# A nanobody against thioredoxin domain-containing protein 17

The starting design is a nanobody with no reliably predicted position on its target, thioredoxin domain-containing protein 17 from spider mites (Tetranychidae). All structures and effects here are computed, not measured.

Target: MKKTTVSDHEQMLKAIQTASDCEKIWLLFTGKRDASGKSWCPDCDKAEPVISQCIQDYEKSHGGADNVALITIEIPRDEHKNLQNYYRTHKDIQLKCVPTLMLHGQLNMRLAEDNLTDPDLIKELLEQ

Starting design: QVQLVESGGALVQPGGSLRLSCAASGFTSDTYLARWYRQAPGKEREWVAGMIAGANFTSYEDSVKGRFTISRDDARNTVYLQMNSLKPEDTAVYYCNVKRGEDYWGQGTQVTVSS

The predicted pose of the binder on its target:
């Protein structure tokens, strides 16, 4: 997979544009990590190792999956609490919580929160 | 306690249709992996179709693609398998499986396709 981590919506839009030749673009919305590697979002920290392992397993079974992109968007706590933020109000994202893993361009193709600690759900989503 | 009850199995002629139901009770998650399996006499249980209930995507075994559709009624927490263009090789006991951490299985429902 082509992997990019961004910290604001302008960087996200550029990363999507850069990945426009990919068959699939996954968006992972997650709590911003500090310099120690911890985030303000305990659910995001819990989900991270599960998501990471499922991505590795997908890459192994799909020859590295170079036709797929994963864009990780780190959201500061104050921005997430703002109910009018870009991600919550964007018609094609409609973010409700973090963590959220979704397919770009397919609003309903998403898993959020505790569902992102279940490797069977994540693997099923990624095979779409 | 979680219970899955399959229903809708019947005797039907080739080319016919059936709708199987899997009613979930005692299960409170709104998102889970739902699957249908089938087992013909003397054969191993095989996967037929799957979905993530609460997320709008489905998958199918090759021999049923275009003939079978898995779906869920969110209000009733019931998973369906719509089976069209039925063939004698579709004859089996059909099992509902639900997974959210633990696996839950129903008792099975018999589908028989015969002229």
């Amino acid at each position: 997979m082509k992997k990019t981590t961004v910290s604001d919506h302008e960087q996200m839009l550029k990363a999507i544009q850069t990945a426009s030749d990919c068959e699939k673009i996954w968006l992972l919305f997650t709590g911003k990590r500090d310099a120690s590697g911890k985030s303000w979002c305990p659910d995001c920290d819990k989900a991270e190792p599960v998501i990471s392992q499922c991505i590795q397993d997908y890459e192994k079974s799909h020859g590295g999956a170079d036709n797929v992109a994963l864009i990780t968007i780190e959201i500061p706590r104050d921005e997430h609490k703002n109910l009018q933020n870009y991600y919550r109000t964007h018609k094609d994202i409609q973010l409700k919580c973090v963590p959220t893993l979704m397919l770009h361009g397919q609003l309903n193709m998403r898993l959020a929160e505790d569902n992102l600690t279940d490797p069977d759900l994540i693997k099923e989503l990624l095979e779409q | 306690q979680v219970q899955l009850v399959e229903s809708g199995g019947a005797l039907v002629q080739p080319g016919g249709s059936l709708r199987l139901s899997c009613a979930a009770s005692g299960f409170t998650s709104d998102t889970y992996l739902a699957r249908w399996y089938r087992q013909a006499p003397g054969k191993e249980r095989e996967w037929v179709a799957g979905m993530i209930a609460g997320a709008n995507f489905t998958s199918y075994e090759d021999s049923v693609k275009g003939r079978f559709t898995i779906s869920r009624d969110d209000a009733r927490n019931t998973v369906y398998l719509q089976m069209n263009s039925l063939k004698p090789e579709d004859t089996a006991v059909y099992y509902c499986n639900v997974k959210r951490g633990e696996d839950y299985w129903g008792q099975g429902t018999q589908v028989t396709v015969s002229s």

Numbering runs sequentially along each chain, without an antibody scheme. Each variant mutates the reference, the best binder so far.

## The binder's loops and the target surface

Q: How does A55→V + G101→R rate as a change to predicted binding?

A: Beneficial, most likely, and it becomes the reference. The binder now has a defined pose. V55 in CDR2 rests on target M109, while R101 in CDR3 hydrogen-bonds to target T117 and lies against D118. Both add side-chain surface, so either could be responsible.

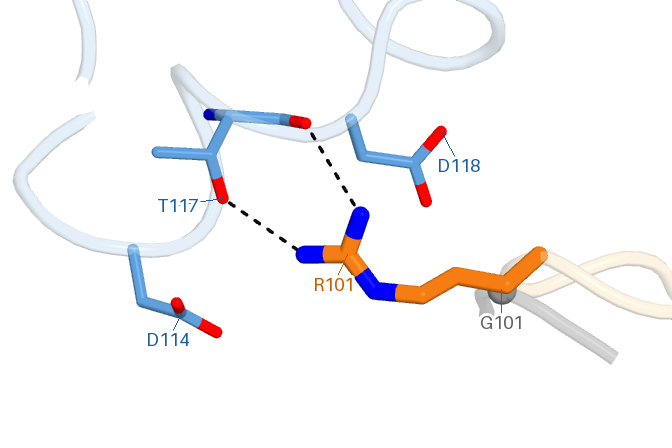
G101→R beside target D114, T117 and D118, with the old side chain gray, the new one orange and target residues blue. Only one of the repeated predictions is pictured each time, with dashes for its possible hydrogen bonds; some don't hold up in repeat predictions, and the text doesn't count them.

Q: What happens to predicted binding in the L33→F + F57→W variant?

A: It likely drops sharply, leaving no dependable pose. In the reference, L33 in CDR1 touches target E124, and F57 in CDR2 touches M109, E124 and Q128. Two larger side chains may crowd this shared surface.

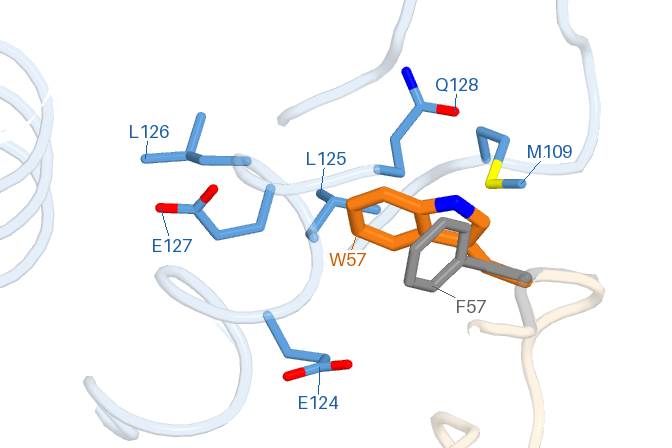
F57→W, overlaid on the earlier pose, with target M109, E124 and Q128.

Q: Is I52→F + F57→M a predicted upgrade?

A: Yes, a large one, and the new reference. I52 in CDR2 reaches only target E124 and L125; F52 adds L111 and L121, plausibly because its ring spans this leucine patch. M57 keeps target M109 and Q128 but leaves E124, and binder T31 gains contact with target L121. Neither mutation is tested alone.

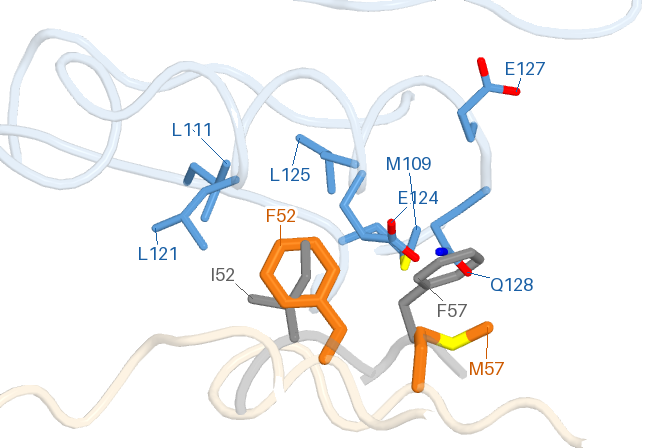
I52→F + F57→M with target M109, L111, L121, L125 and Q128.

Q: Does F52→I + K99→Y improve predicted binding?

A: No, it is a major regression, with no settled pose. It removes both the ring on the target's leucines and the salt bridge from K99 in CDR3 to target D120. An earlier reference holds a pose with I52, so that reversal may not be the whole cause.

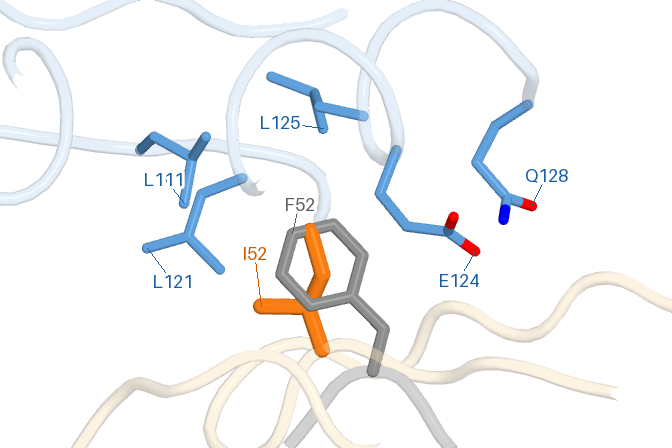
F52→I with target L111, L121, E124 and L125.

## Around binder position 52

Q: Does T31→G + F52→M + M57→F + R101→K weaken or strengthen the predicted grip?

A: It weakens it greatly, and placement becomes uncertain. Glycine cannot make T31's side-chain contacts with target N115 and L121, and methionine lacks F52's flat ring. Lysine keeps the charge but may not reproduce R101's bonds to target D114 and T117. The blame cannot be divided among the four.

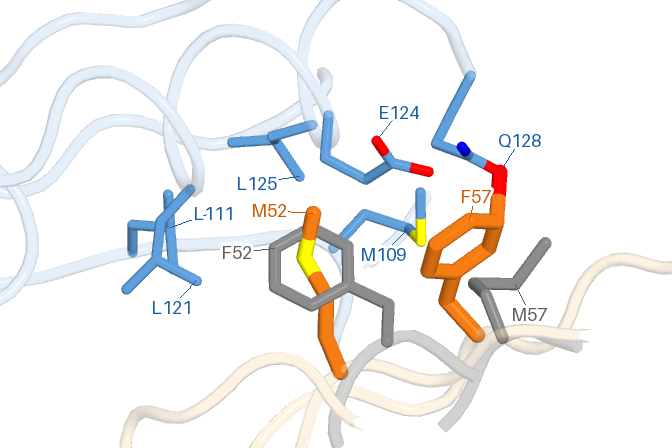
F52→M and M57→F with target M109, L111, L121 and L125.

Q: Could F52→W + R100→G weaken the modelled interaction?

A: Yes, severely; no reliable pose remains. R100 in CDR3 forms salt bridges with target D114 and D118, hydrogen-bonds to N115 and leans on L121. Glycine offers no side chain for this, and tryptophan may be too large for the leucine patch.

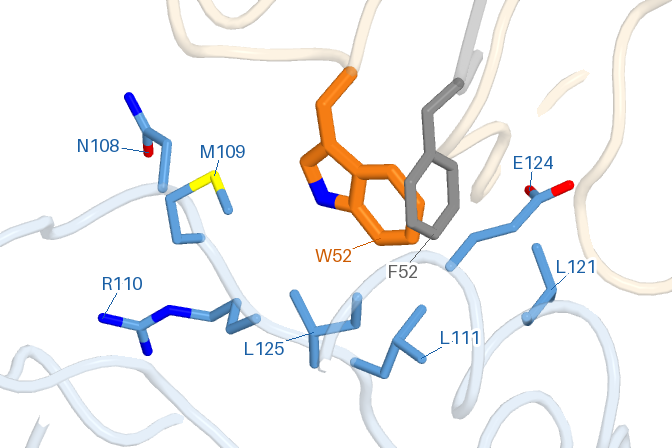
F52→W with target L111, L121, E124 and L125.

Q: How does T31→V + Y32→F + L33→F + F52→Y rate for predicted binding?

A: Very harmful, most likely, with no clear pose. V31 lacks a hydroxyl to bond with target N115, F33 adds bulk against D120, L121 and E124, and Y52 brings a polar group to the leucines. Binder Y32 only grazes target L121, so its contacts explain little.

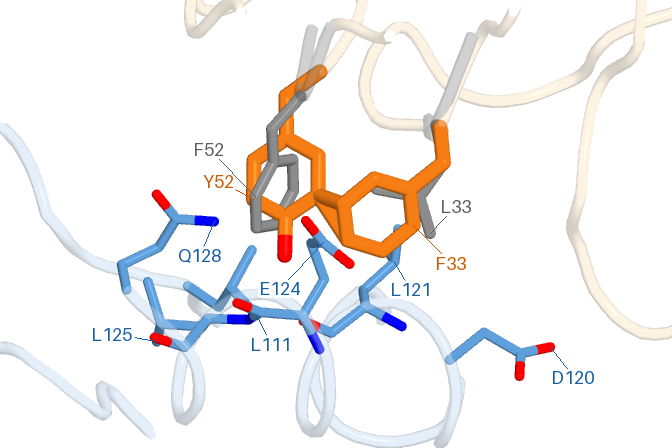
F52→Y and L33→F, overlaid on the earlier pose, with target L111, D120, L121 and E124.

Q: What happens to predicted binding with F52→V + M57→Q?

A: It likely falls a long way, though a pose survives. Q57 keeps target M109 and Q128, but V52 retains only E124 and loses the leucines. Binder T31 and L33 also let go of target L121, and R101 loses its backbone hydrogen bond to target D118. This suggests that the ring at 52 helps seat the other loops.

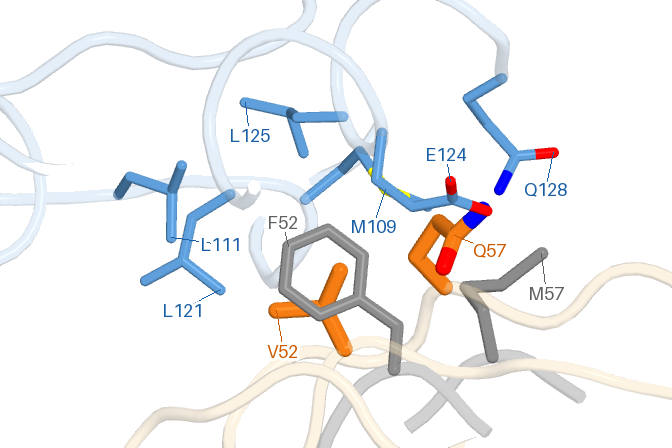
F52→V + M57→Q with target M109, L111, L121, E124 and Q128.

## Along the target's 114–124 stretch

Q: Is L33→Y + R101→P a predicted upgrade?

A: No, a steep downgrade without a trustworthy pose. Proline has neither arginine's charge for target D114 nor a backbone NH, which may matter for the bond to D118. Tyrosine may also overfill L33's place beside target L121.

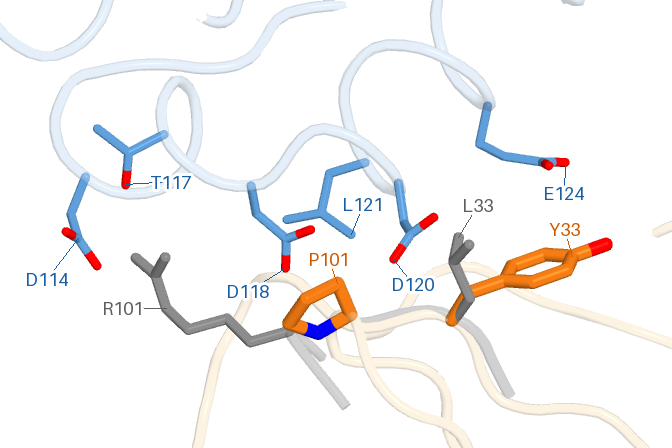
R101→P and L33→Y, overlaid on the earlier pose, with target D114, D118 and L121.

Q: Does L33→K + R100→L improve predicted binding?

A: No, it regresses badly, and the pose dissolves. L100 cannot form salt bridges with target D114 and D118. K33 might seem suited to target D120 and E124, but it also puts a charge near hydrophobic L121.

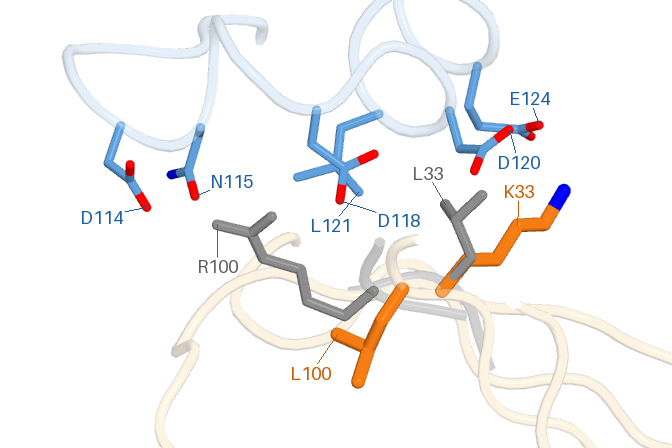
L33→K + R100→L, overlaid on the earlier pose, with target D114, D118, D120 and E124.

Q: Does K99→S + R101→Q weaken or strengthen the predicted grip?

A: It weakens it markedly, leaving the pose unresolved. Salt bridges to target D120 and D114 go together, and serine may be too short to reach D120. The two losses need not matter equally.

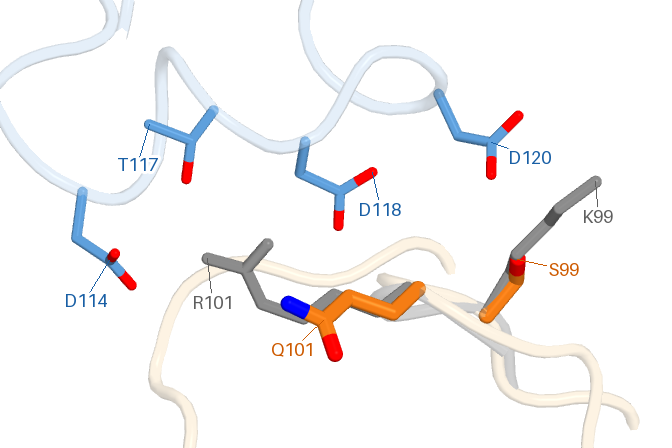
R101→Q and K99→S, overlaid on the earlier pose, with target D114, T117, D118 and D120.

Q: Could Y32→I + F52→Y weaken the modelled interaction?

A: Yes, heavily, with no convincing pose. Since Y32 hardly meets the target, the Y52 hydroxyl among the target's leucines is the readier suspect. Y32 could still matter by shaping CDR1.

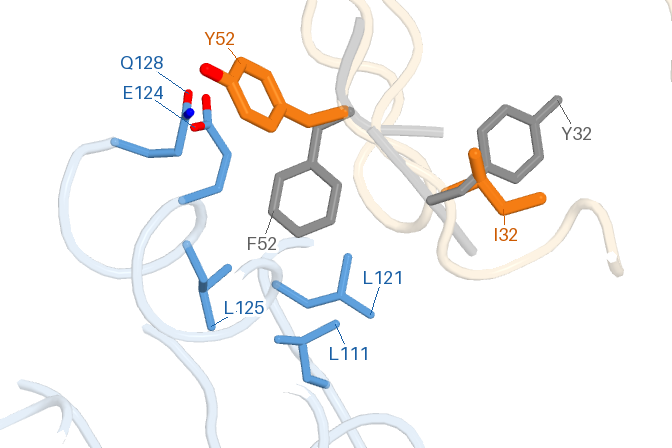
F52→Y and Y32→I, overlaid on the earlier pose, with target L111, L121 and L125.

Q: How does T31→V + L33→N rate for predicted binding?

A: Strongly harmful, most likely; the binder has no firm placement. Valine forfeits the hydrogen bond to target N115, while asparagine makes the contact with L121 polar. Either mismatch could be responsible.

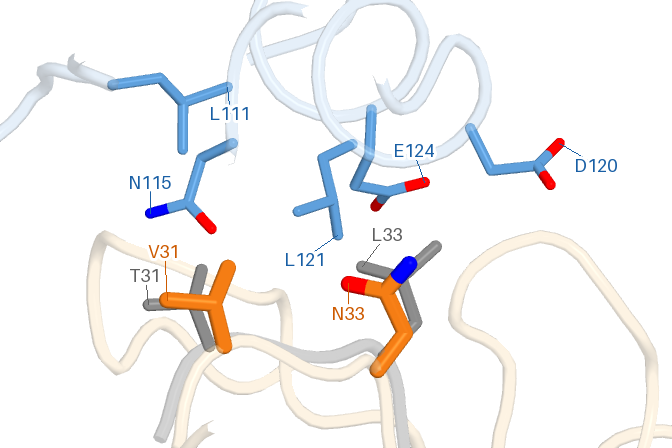
L33→N and T31→V, overlaid on the earlier pose, with target N115, L121 and E124.

## The rim of the interface

Q: What happens to predicted binding with T31→H + N56→D?

A: It likely goes up, and this becomes the reference. H31 preserves the hydrogen bond to target N115 and trades contact with L121 for L111. Position 56 in CDR2 has no lasting target contact either way, making histidine the likelier, though unproven, contributor.

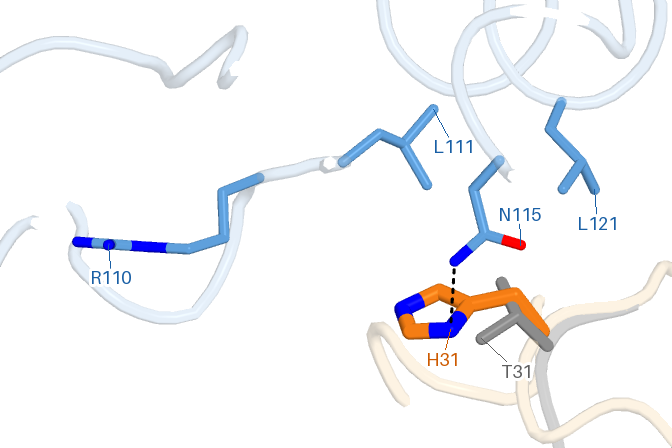
T31→H with target R110, L111, N115 and L121.

Q: Is A53→V + M57→K + K99→N + D103→E a predicted upgrade?

A: Yes, an upgrade, and it is kept. K57 still lies against target M109 and Q128. N99 replaces the salt bridge to target D120 with a hydrogen bond, so that charge appears dispensable. Binder D30 gains a hydrogen bond to target N115. Positions 53 and 103 make no consistent contact, and no single mutation can be credited.

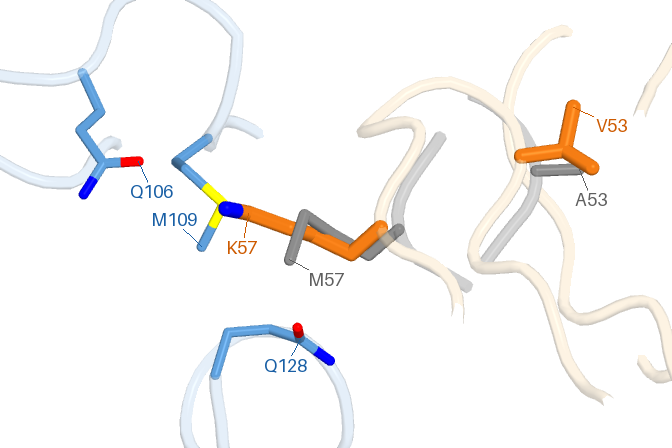
M57→K and A53→V with target Q106, M109 and Q128.

## What the target wants

That last variant is the best overall, with a confidently modelled interface and far better predicted binding than the start.

Final design: QVQLVESGGALVQPGGSLRLSCAASGFTSDHYLARWYRQAPGKEREWVAGMFVGVDKTSYEDSVKGRFTISRDDARNTVYLQMNSLKPEDTAVYYCNVNRREEYWGQGTQVTVSS

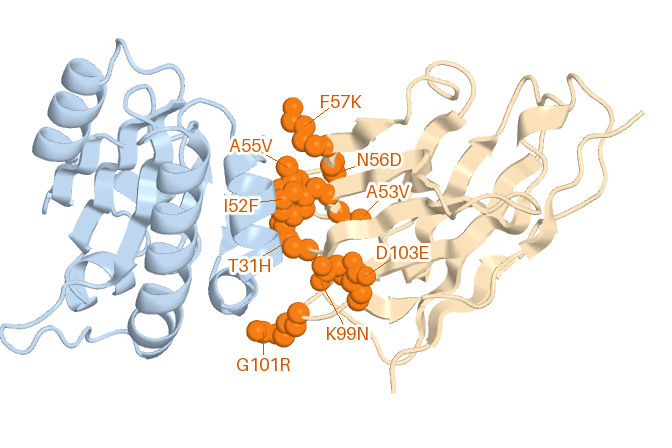
The final complex, target pale blue and binder pale orange, with side chains that differ from the start as orange spheres.

The predictions favor a hydrophobic core: binder F52 across target L111, L121 and L125, with L33 against L121 and E124. Beside it they favor two arginines, R100 forming salt bridges with target D114 and D118, and R101 hydrogen-bonding to D114, T117 and D118.

At the rim, they favor hydrogen-bonding side chains: binder D30 and H31 for target N115, and N99 for target D120. Binder V55 and a long, flexible residue at 57, methionine or lysine, cover target M109.

The changes to avoid are replacing F52 with anything smaller, larger or more polar, making position 33 aromatic or polar, removing either arginine, and stripping the hydrogen-bonding group from 31. Each appears only alongside other mutations, so these cautions are inferences from the combinations.